# Designing a minibinder against a DUF1871 protein

The target is a DUF1871 domain-containing protein from Bacteroidota.

Target sequence: MNEELIEKVKQILTEWNPLGDYASEVEDLNNYETEAIDILFYLNKKSSVERINKVMVEIVSDAFGLLDDFEDTLQYAEKIKKSLNE

Starting binder: NEEEIKAKLKEFKAFFKDIALKKGDGDIASPEEIASWKQQLADFKAFIKENSDNLSFLFLVEMRRGTRSAELLEEFIAWQEAELAQ

A model of the two together, with the target as the first chain:
């Protein structure tokens, strides 16, 4: 990973905004930077969209103690896949 | 207090980001760097242990985010040591 890729994933996670209104209560969220770095630590250019989606959902759910019943997350995993290949 | 905890978490997240970027560069860490990373990880683990018993609900989220990154660092250190042994 590099700084450019981290910033792209931070933007994608911010667009997804899994915390919704709760995001303002998390100090030092910094556009989900911690989660972006942790997600990218598990991934490479060969990672499938389905693996990316699983890793993304699991890391975010674990980080914030959420019940991970998120819908329509695949679109964000596809954006991450595209960013990995750029 | 809360301010000290926030400062420690922010410090560790910045430290972990630098290591994640080094991983992306493919550089093999020196024995001196690995020893420094081990010490910083041990200090952070002690901080987590000392502060995990009396956290407010909101601080559980912040500690959990730091704990995930510490697990990733531990795995990366083990991988770096295996590379040096070759």
């Amino acid at each position: 990973m590099n700084e450019e890729l981290i910033e792209k994933v931070k933007q994608i996670l911010t667009e997804w905004n899994p915390l919704g209104d709760y995001a303002s209560e998390v100090e030092d969220l910094n556009n989900y930077e911690t989660e972006a770095i942790d997600i990218l630590f598990y991934l490479n250019k060969k990672s499938s969209v389905e693996r990316i989606n699983k890793v993304m959902v699991e890391i975010v759910s674990d980080a914030f103690g959420l019940l991970d019943d998120f819908e329509d997350t695949l679109q964000y995993a596809e954006k991450i896949k595209k960013s990995l290949n750029e | 207090n809360e301010e000290e905890i926030k400062a420690k978490l922010k410090e560790f997240k910045a430290f972990f980001k630098d290591i994640a970027l080094k991983k992306g560069d493919g550089d093999i860490a020196s024995p001196e760097e690995i020893a420094s990373w081990k010490q910083q990880l041990a200090d952070f683990k002690a901080f987590i242990k000392e502060n995990s018993d009396n956290l407010s609900f909101l601080f559980l989220v912040e500690m959990r985010r730091g704990t995930r990154s510490a697990e990733l660092l531990e795995e990366f250190i083990a991988w770096q040591e295996a590379e040096l042994a070759q």

All structures and binding effects here are computed, so however plausible, they remain unmeasured predictions.

## The binder's periphery and the rim of the site

The first step, F15L, P31E and L55T, is predicted to boost binding. These binder positions, in helix 1, helix 2 and a loop, make no steady target contact before or after, and binder F76 loses touch with target F41. The contacts don't explain the gain, but all three edits are carried forward.

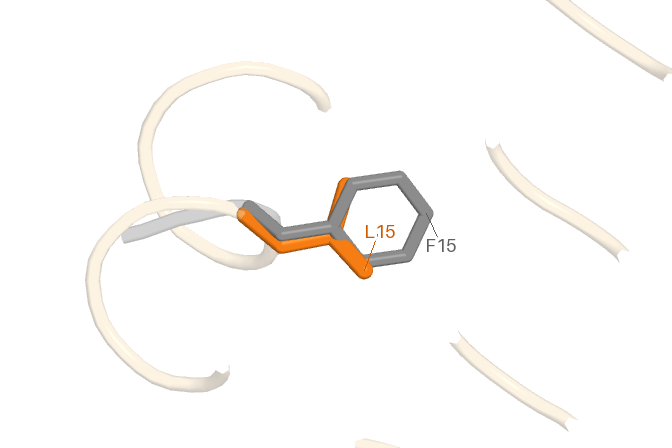
F15L, with no target residue near enough to draw; in close-ups the old side chain is gray, the new one orange and target residues blue. Throughout, dashed lines are the polar contacts of just the one model drawn; only those that persist from model to model count as bonds in the text.

F57M and L73Q, both in helix 3, are predicted to diminish binding. M57 rests against target V26, which the phenylalanine only grazed, and Q73 still meets target F41. Binder R64 gains target A63, but binder R68 slips off target D38 and I59, which may be the cost. Neither edit is kept.

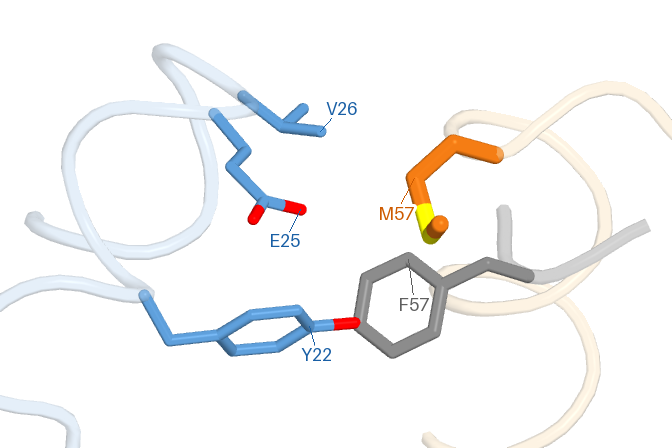
F57M with target Y22, E25 and V26.

With K13A, K23R and I34L, predicted binding also diminishes. In helix 1, R23 adds a hydrogen bond to the backbone of target F41, but A13 cannot keep the lysine's salt bridge to target D28. Binder position 34 stays off the interface. The lost charge pair is a plausible cause, though binder R65 and R68 also shed contacts.

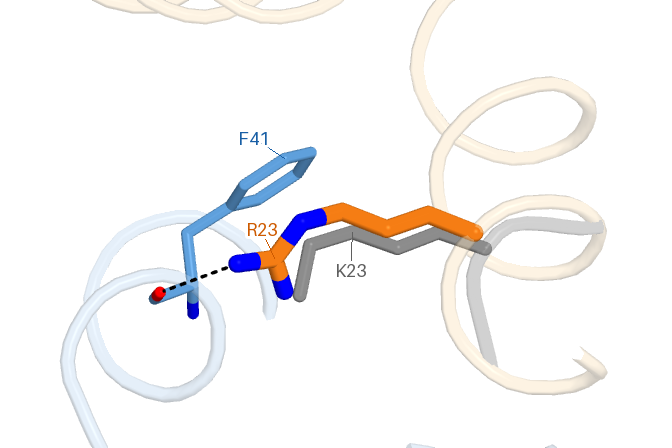
K23R with target F41.

F16L, L21F and G24D, all in helix 1, are predicted to diminish binding sharply. The variant cannot be placed reliably, so only the old contacts guide us. L21 sits against target N2, E3 and I6, where a ring may be too bulky; G24 skims target M1, and F16 has no steady partner at this stage.

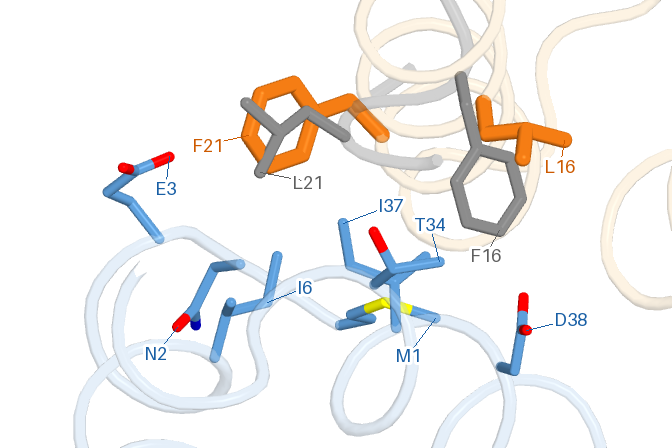
L21F and F16L with target M1, N2, E3, I6, T34, I37 and D38.

## Helix 3 and the target's acidic face

The next step makes R68T, S69Q and L72D, and is predicted to diminish binding. Binder R68 lies along target D38 and I59, hydrogen-bonds to Y42 and forms a salt bridge with D62; threonine manages only a hydrogen bond to D62. Q69 trades the serine's hydrogen bond to target D38 for contact with T34. L72 covers target D38, F41 and Y42, whereas D72 keeps Y42 but puts like charge beside D38. Making the binder more negative probably suits this acidic patch poorly.

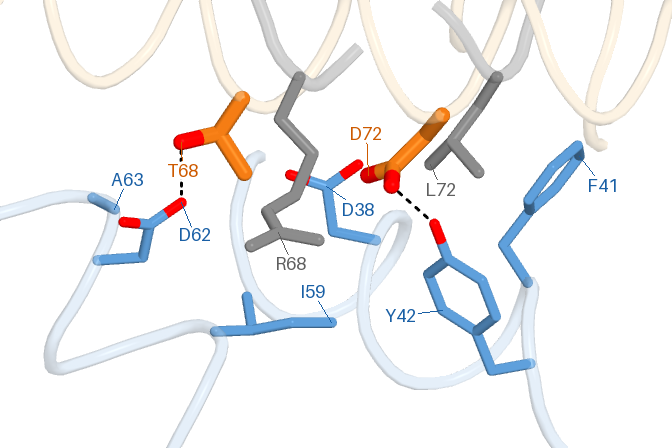
R68T and L72D with target D38, F41, Y42, I59 and D62.

R64L, R68D and L72V are predicted to diminish binding severely, leaving no trustworthy model of the complex. R64 only brushes target D62 through G65, but R68D reverses a charge that pairs with D62, and valine may be too short to reach the target's F41 and Y42 rings.

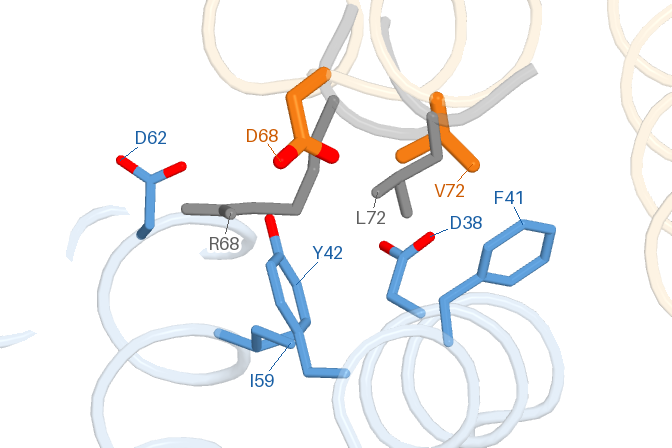
R68D and L72V, laid onto the earlier design's pose, with target D38, F41, Y42, I59 and D62.

Predicted binding again diminishes steeply with K13E, E62Y and R65I, and the binder's placement becomes uncertain. Binder E62 has no steady partner, but K13 pairs with target D28, and R65 pairs with E35 while touching T34 and F64. Both salt bridges lose their positive member, and E13 would probably repel D28.

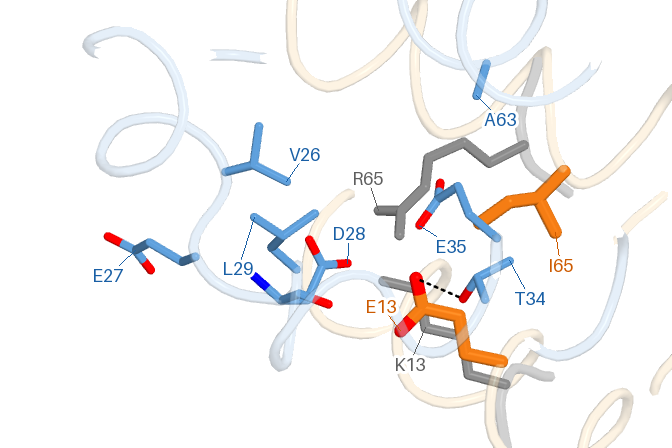
R65I and K13E with target D28, T34, E35 and neighbors.

## Helix 1 and the carboxylates around it

K6R with L73T is predicted to boost binding. R6 preserves the salt bridge to target E27 and lies more closely along it. T73 lets go of target F41, so that contact appears dispensable, and binder R64 settles against target A63. The gain can't be divided between the edits, and both enter the best design so far.

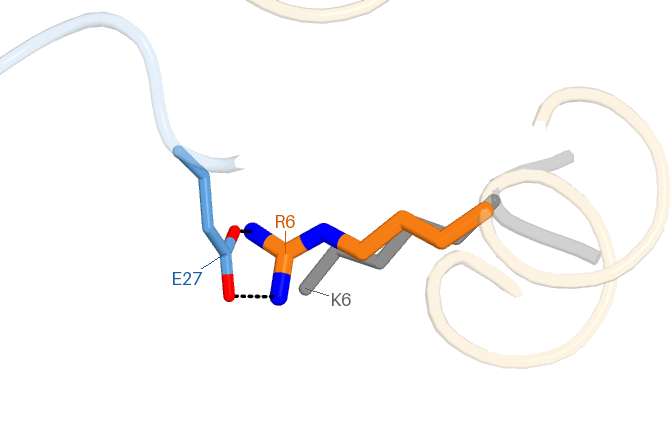
K6R with target E27.

For R6K, K17R and S69P, the prediction is a further boost in binding. The restored K6 holds target E27 as the arginine did. R17 keeps the salt bridge to target E33 and the contact with I37, but drops the bridge to E3. P69 gives up the hydrogen bond to target D38 and rests on T34. Binder F16, I19 and L58 also pick up target T34, F41 and E27, respectively, suggesting a snugger fit overall. This becomes the best design so far.

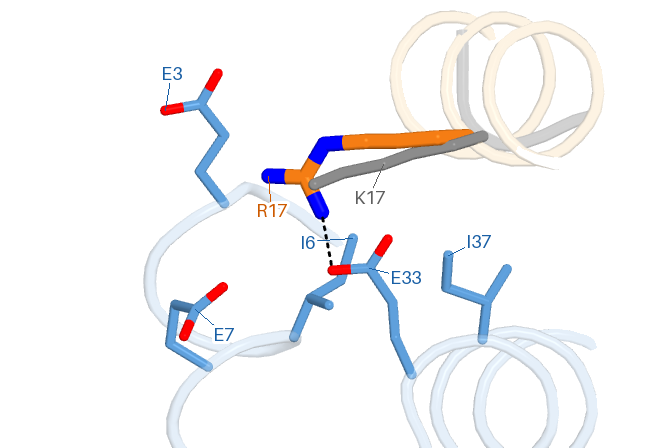
K17R with target E3, E7, E33 and I37.

## Around target T34 and F41

F16L and L72K are predicted to diminish binding greatly. By now binder F16 spans target T34, I37, D38 and F41, and the smaller leucine misses D38. K72 still meets target F41 and Y42 but also leaves D38, forming no salt bridge with it. Binder I19 loses F41 too. New bridges from binder R17 to target E3 and E7 don't compensate, which suggests that nonpolar fit here matters more than extra charge pairs.

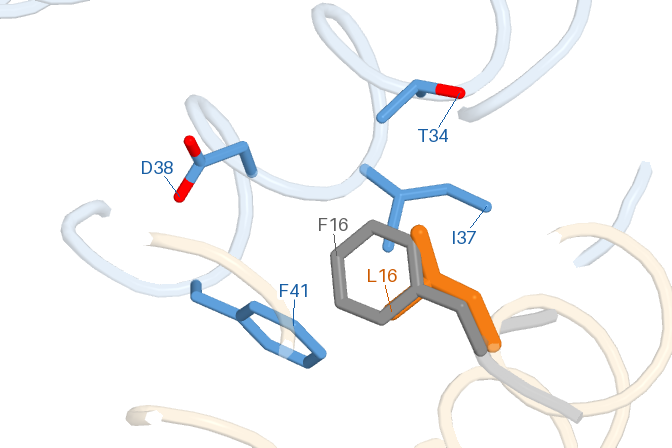
F16L with target T34, I37, D38 and F41.

A large drop in predicted binding follows R65Y and L72H, and the binder shifts on the target. R65 now reaches target V26, L29 and F64, hydrogen-bonds to the D28 backbone and pairs with E35; tyrosine touches only T34. H72 stays against target F41 and Y42 and hydrogen-bonds to D38 and Y42, but that apparently cannot make up for the arginine's network.

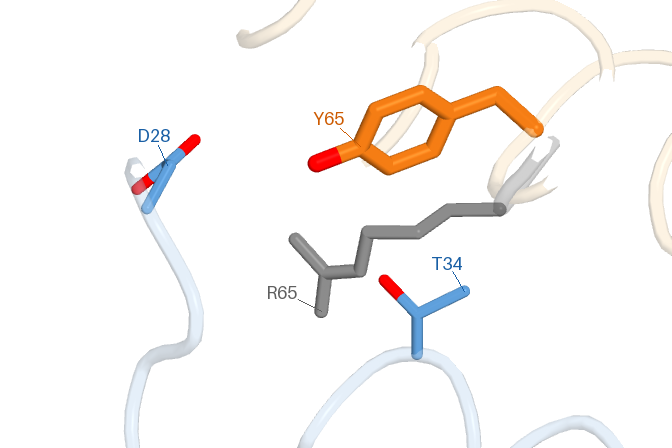
R65Y with target D28 and T34, the old binder laid onto the new pose.

K23Y and G66Y are predicted to diminish binding markedly. Y23 loses the lysine's contact with target F41, and Y66, replacing a helix 3 glycine with no steady partner, merely grazes D28. Binder I19, F57 and L58 come away from target F41, E25 and E27, so the added bulk may unsettle the fit.

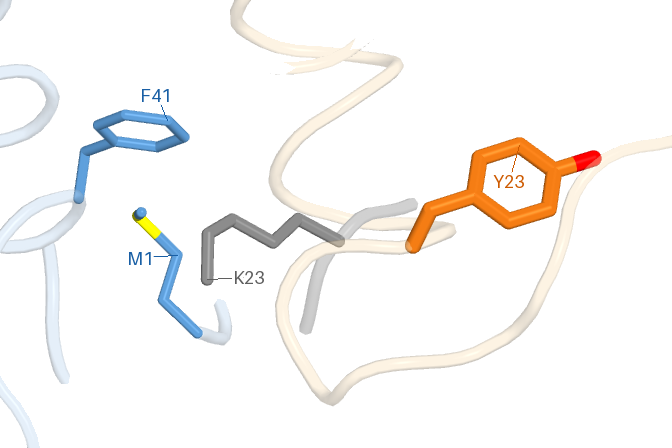
K23Y with target M1 and F41.

## The middle of helix 1

K13S with R17K is predicted to diminish binding. K13 holds target D28 by both a salt bridge and a backbone hydrogen bond, whereas serine only skims T34. K17 keeps target E33 and I37 and regains the bridge to E3, yet binder I19 and A20 lose target F41. Either edit could be responsible, though the loss at D28 echoes K13A.

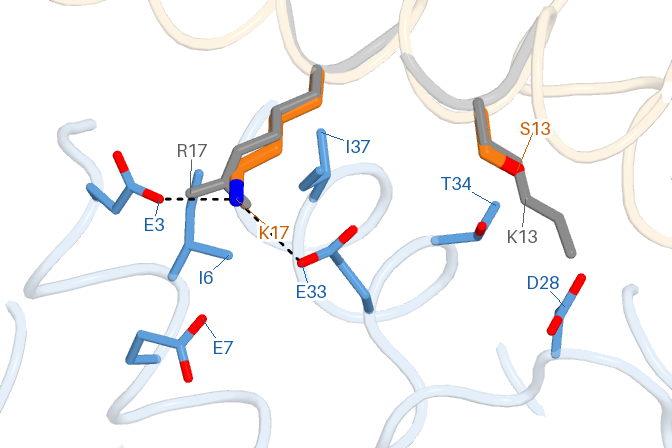
R17K and K13S with target E3, D28, E33, T34 and I37.

Combining A20K and R64M is predicted to diminish binding heavily, and no dependable complex emerges. A20 tucks against target M1 and F41, where a long, charged side chain may not fit. Methionine also removes the charge of R64, which lies along target A63, F64 and G65.

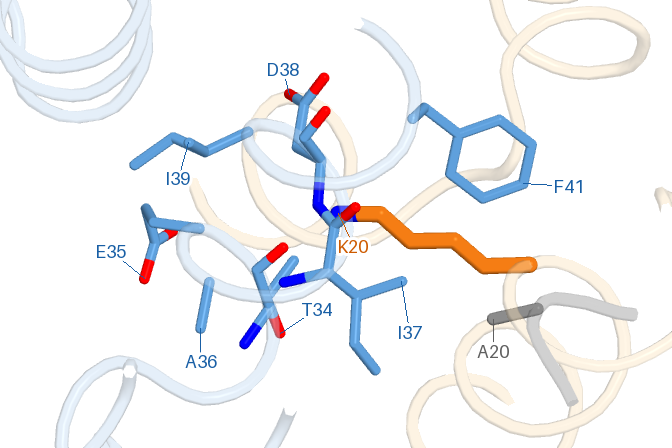
A20K, laid onto the earlier design's pose, with target T34 through I39 and F41.

## The stretch from target T34 to G65

R65Q, P69K and L72V are likewise predicted to diminish binding sharply, with the binder's position unresolved. Glutamine cannot form the salt bridge to target E35, lysine replaces a compact proline against T34, and valine shortens the side chain covering F41 and Y42. Any of these could contribute.

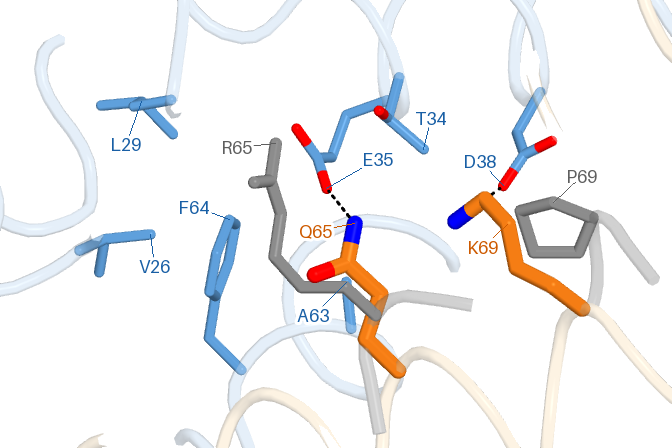
R65Q and P69K with target V26, L29, T34, E35, D38 and F64.

Predicted binding diminishes greatly with F16Y and R64I. Y16 keeps target I37 and F41 but loses T34 and D38, perhaps because its hydroxyl is hard to accommodate. The shorter, branched I64 retains target A63 but not F64 or G65, and binder I19 again leaves target F41.

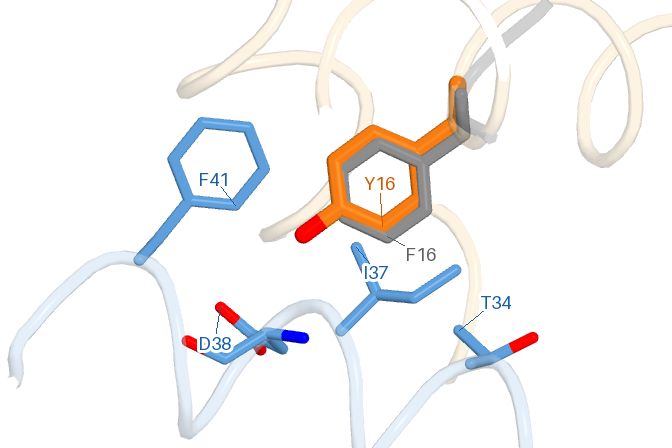
F16Y with target T34, I37, D38 and F41.

K13V, R64N and P69R are predicted to diminish binding substantially. R69 gains a salt bridge to target D38 and a hydrogen bond to the T34 backbone, and N64 bonds to the backbone of target D62 and A63. However, V13 loses target D28, and binder F16 comes off T34 and D38, possibly crowded by the new arginine. The added polar contacts seem not to repay those losses.

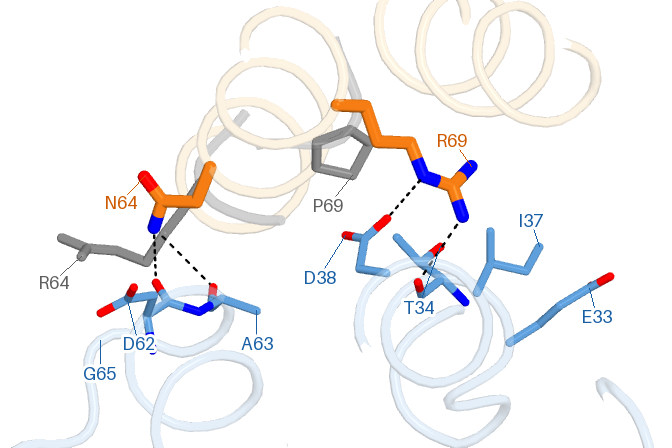
R64N and P69R with target T34, I37, D38, D62 and A63.

## What this target wants

The best design overall comes from the ninth step and carries F15L, K17R, P31E, L55T, S69P and L73T. Its interface is modelled with confidence, and it is predicted to bind far better than the starting design.

Final binder: NEEEIKAKLKEFKALFRDIALKKGDGDIASEEEIASWKQQLADFKAFIKENSDNTSFLFLVEMRRGTRPAELTEEFIAWQEAELAQ

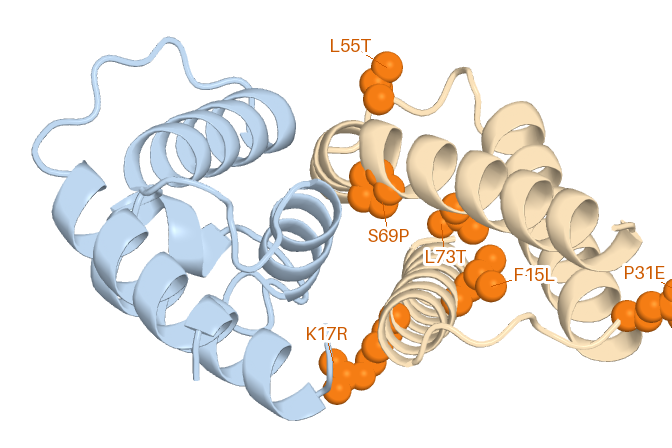
The final complex, with the target pale blue, the binder pale orange and side chains that differ from the start as orange spheres.

Every step combines edits, so preferences at single positions are inferences. The predictions favor a nonpolar center on target T34, I37, F41 and Y42, supplied by binder F16 and L72, with compact A20 and P69 alongside and I19, L21 and K23 at the edge.

Around that center, they favor long, positive side chains facing the target's acids: lysine or arginine at binder position 6 for E27, K13 for D28, R17 for E33, R65 for E35 and R68 near D38 and D62. Binder R64 also seems worth keeping against target A63 through G65, as every variant replacing it fares much worse.

The predictions argue against acids at binder positions 13, 68 and 72, against replacing F16 or L72, and against extra bulk at positions 20, 21, 23 and 66. A new salt bridge or hydrogen bond does not appear worth loosening the nonpolar center.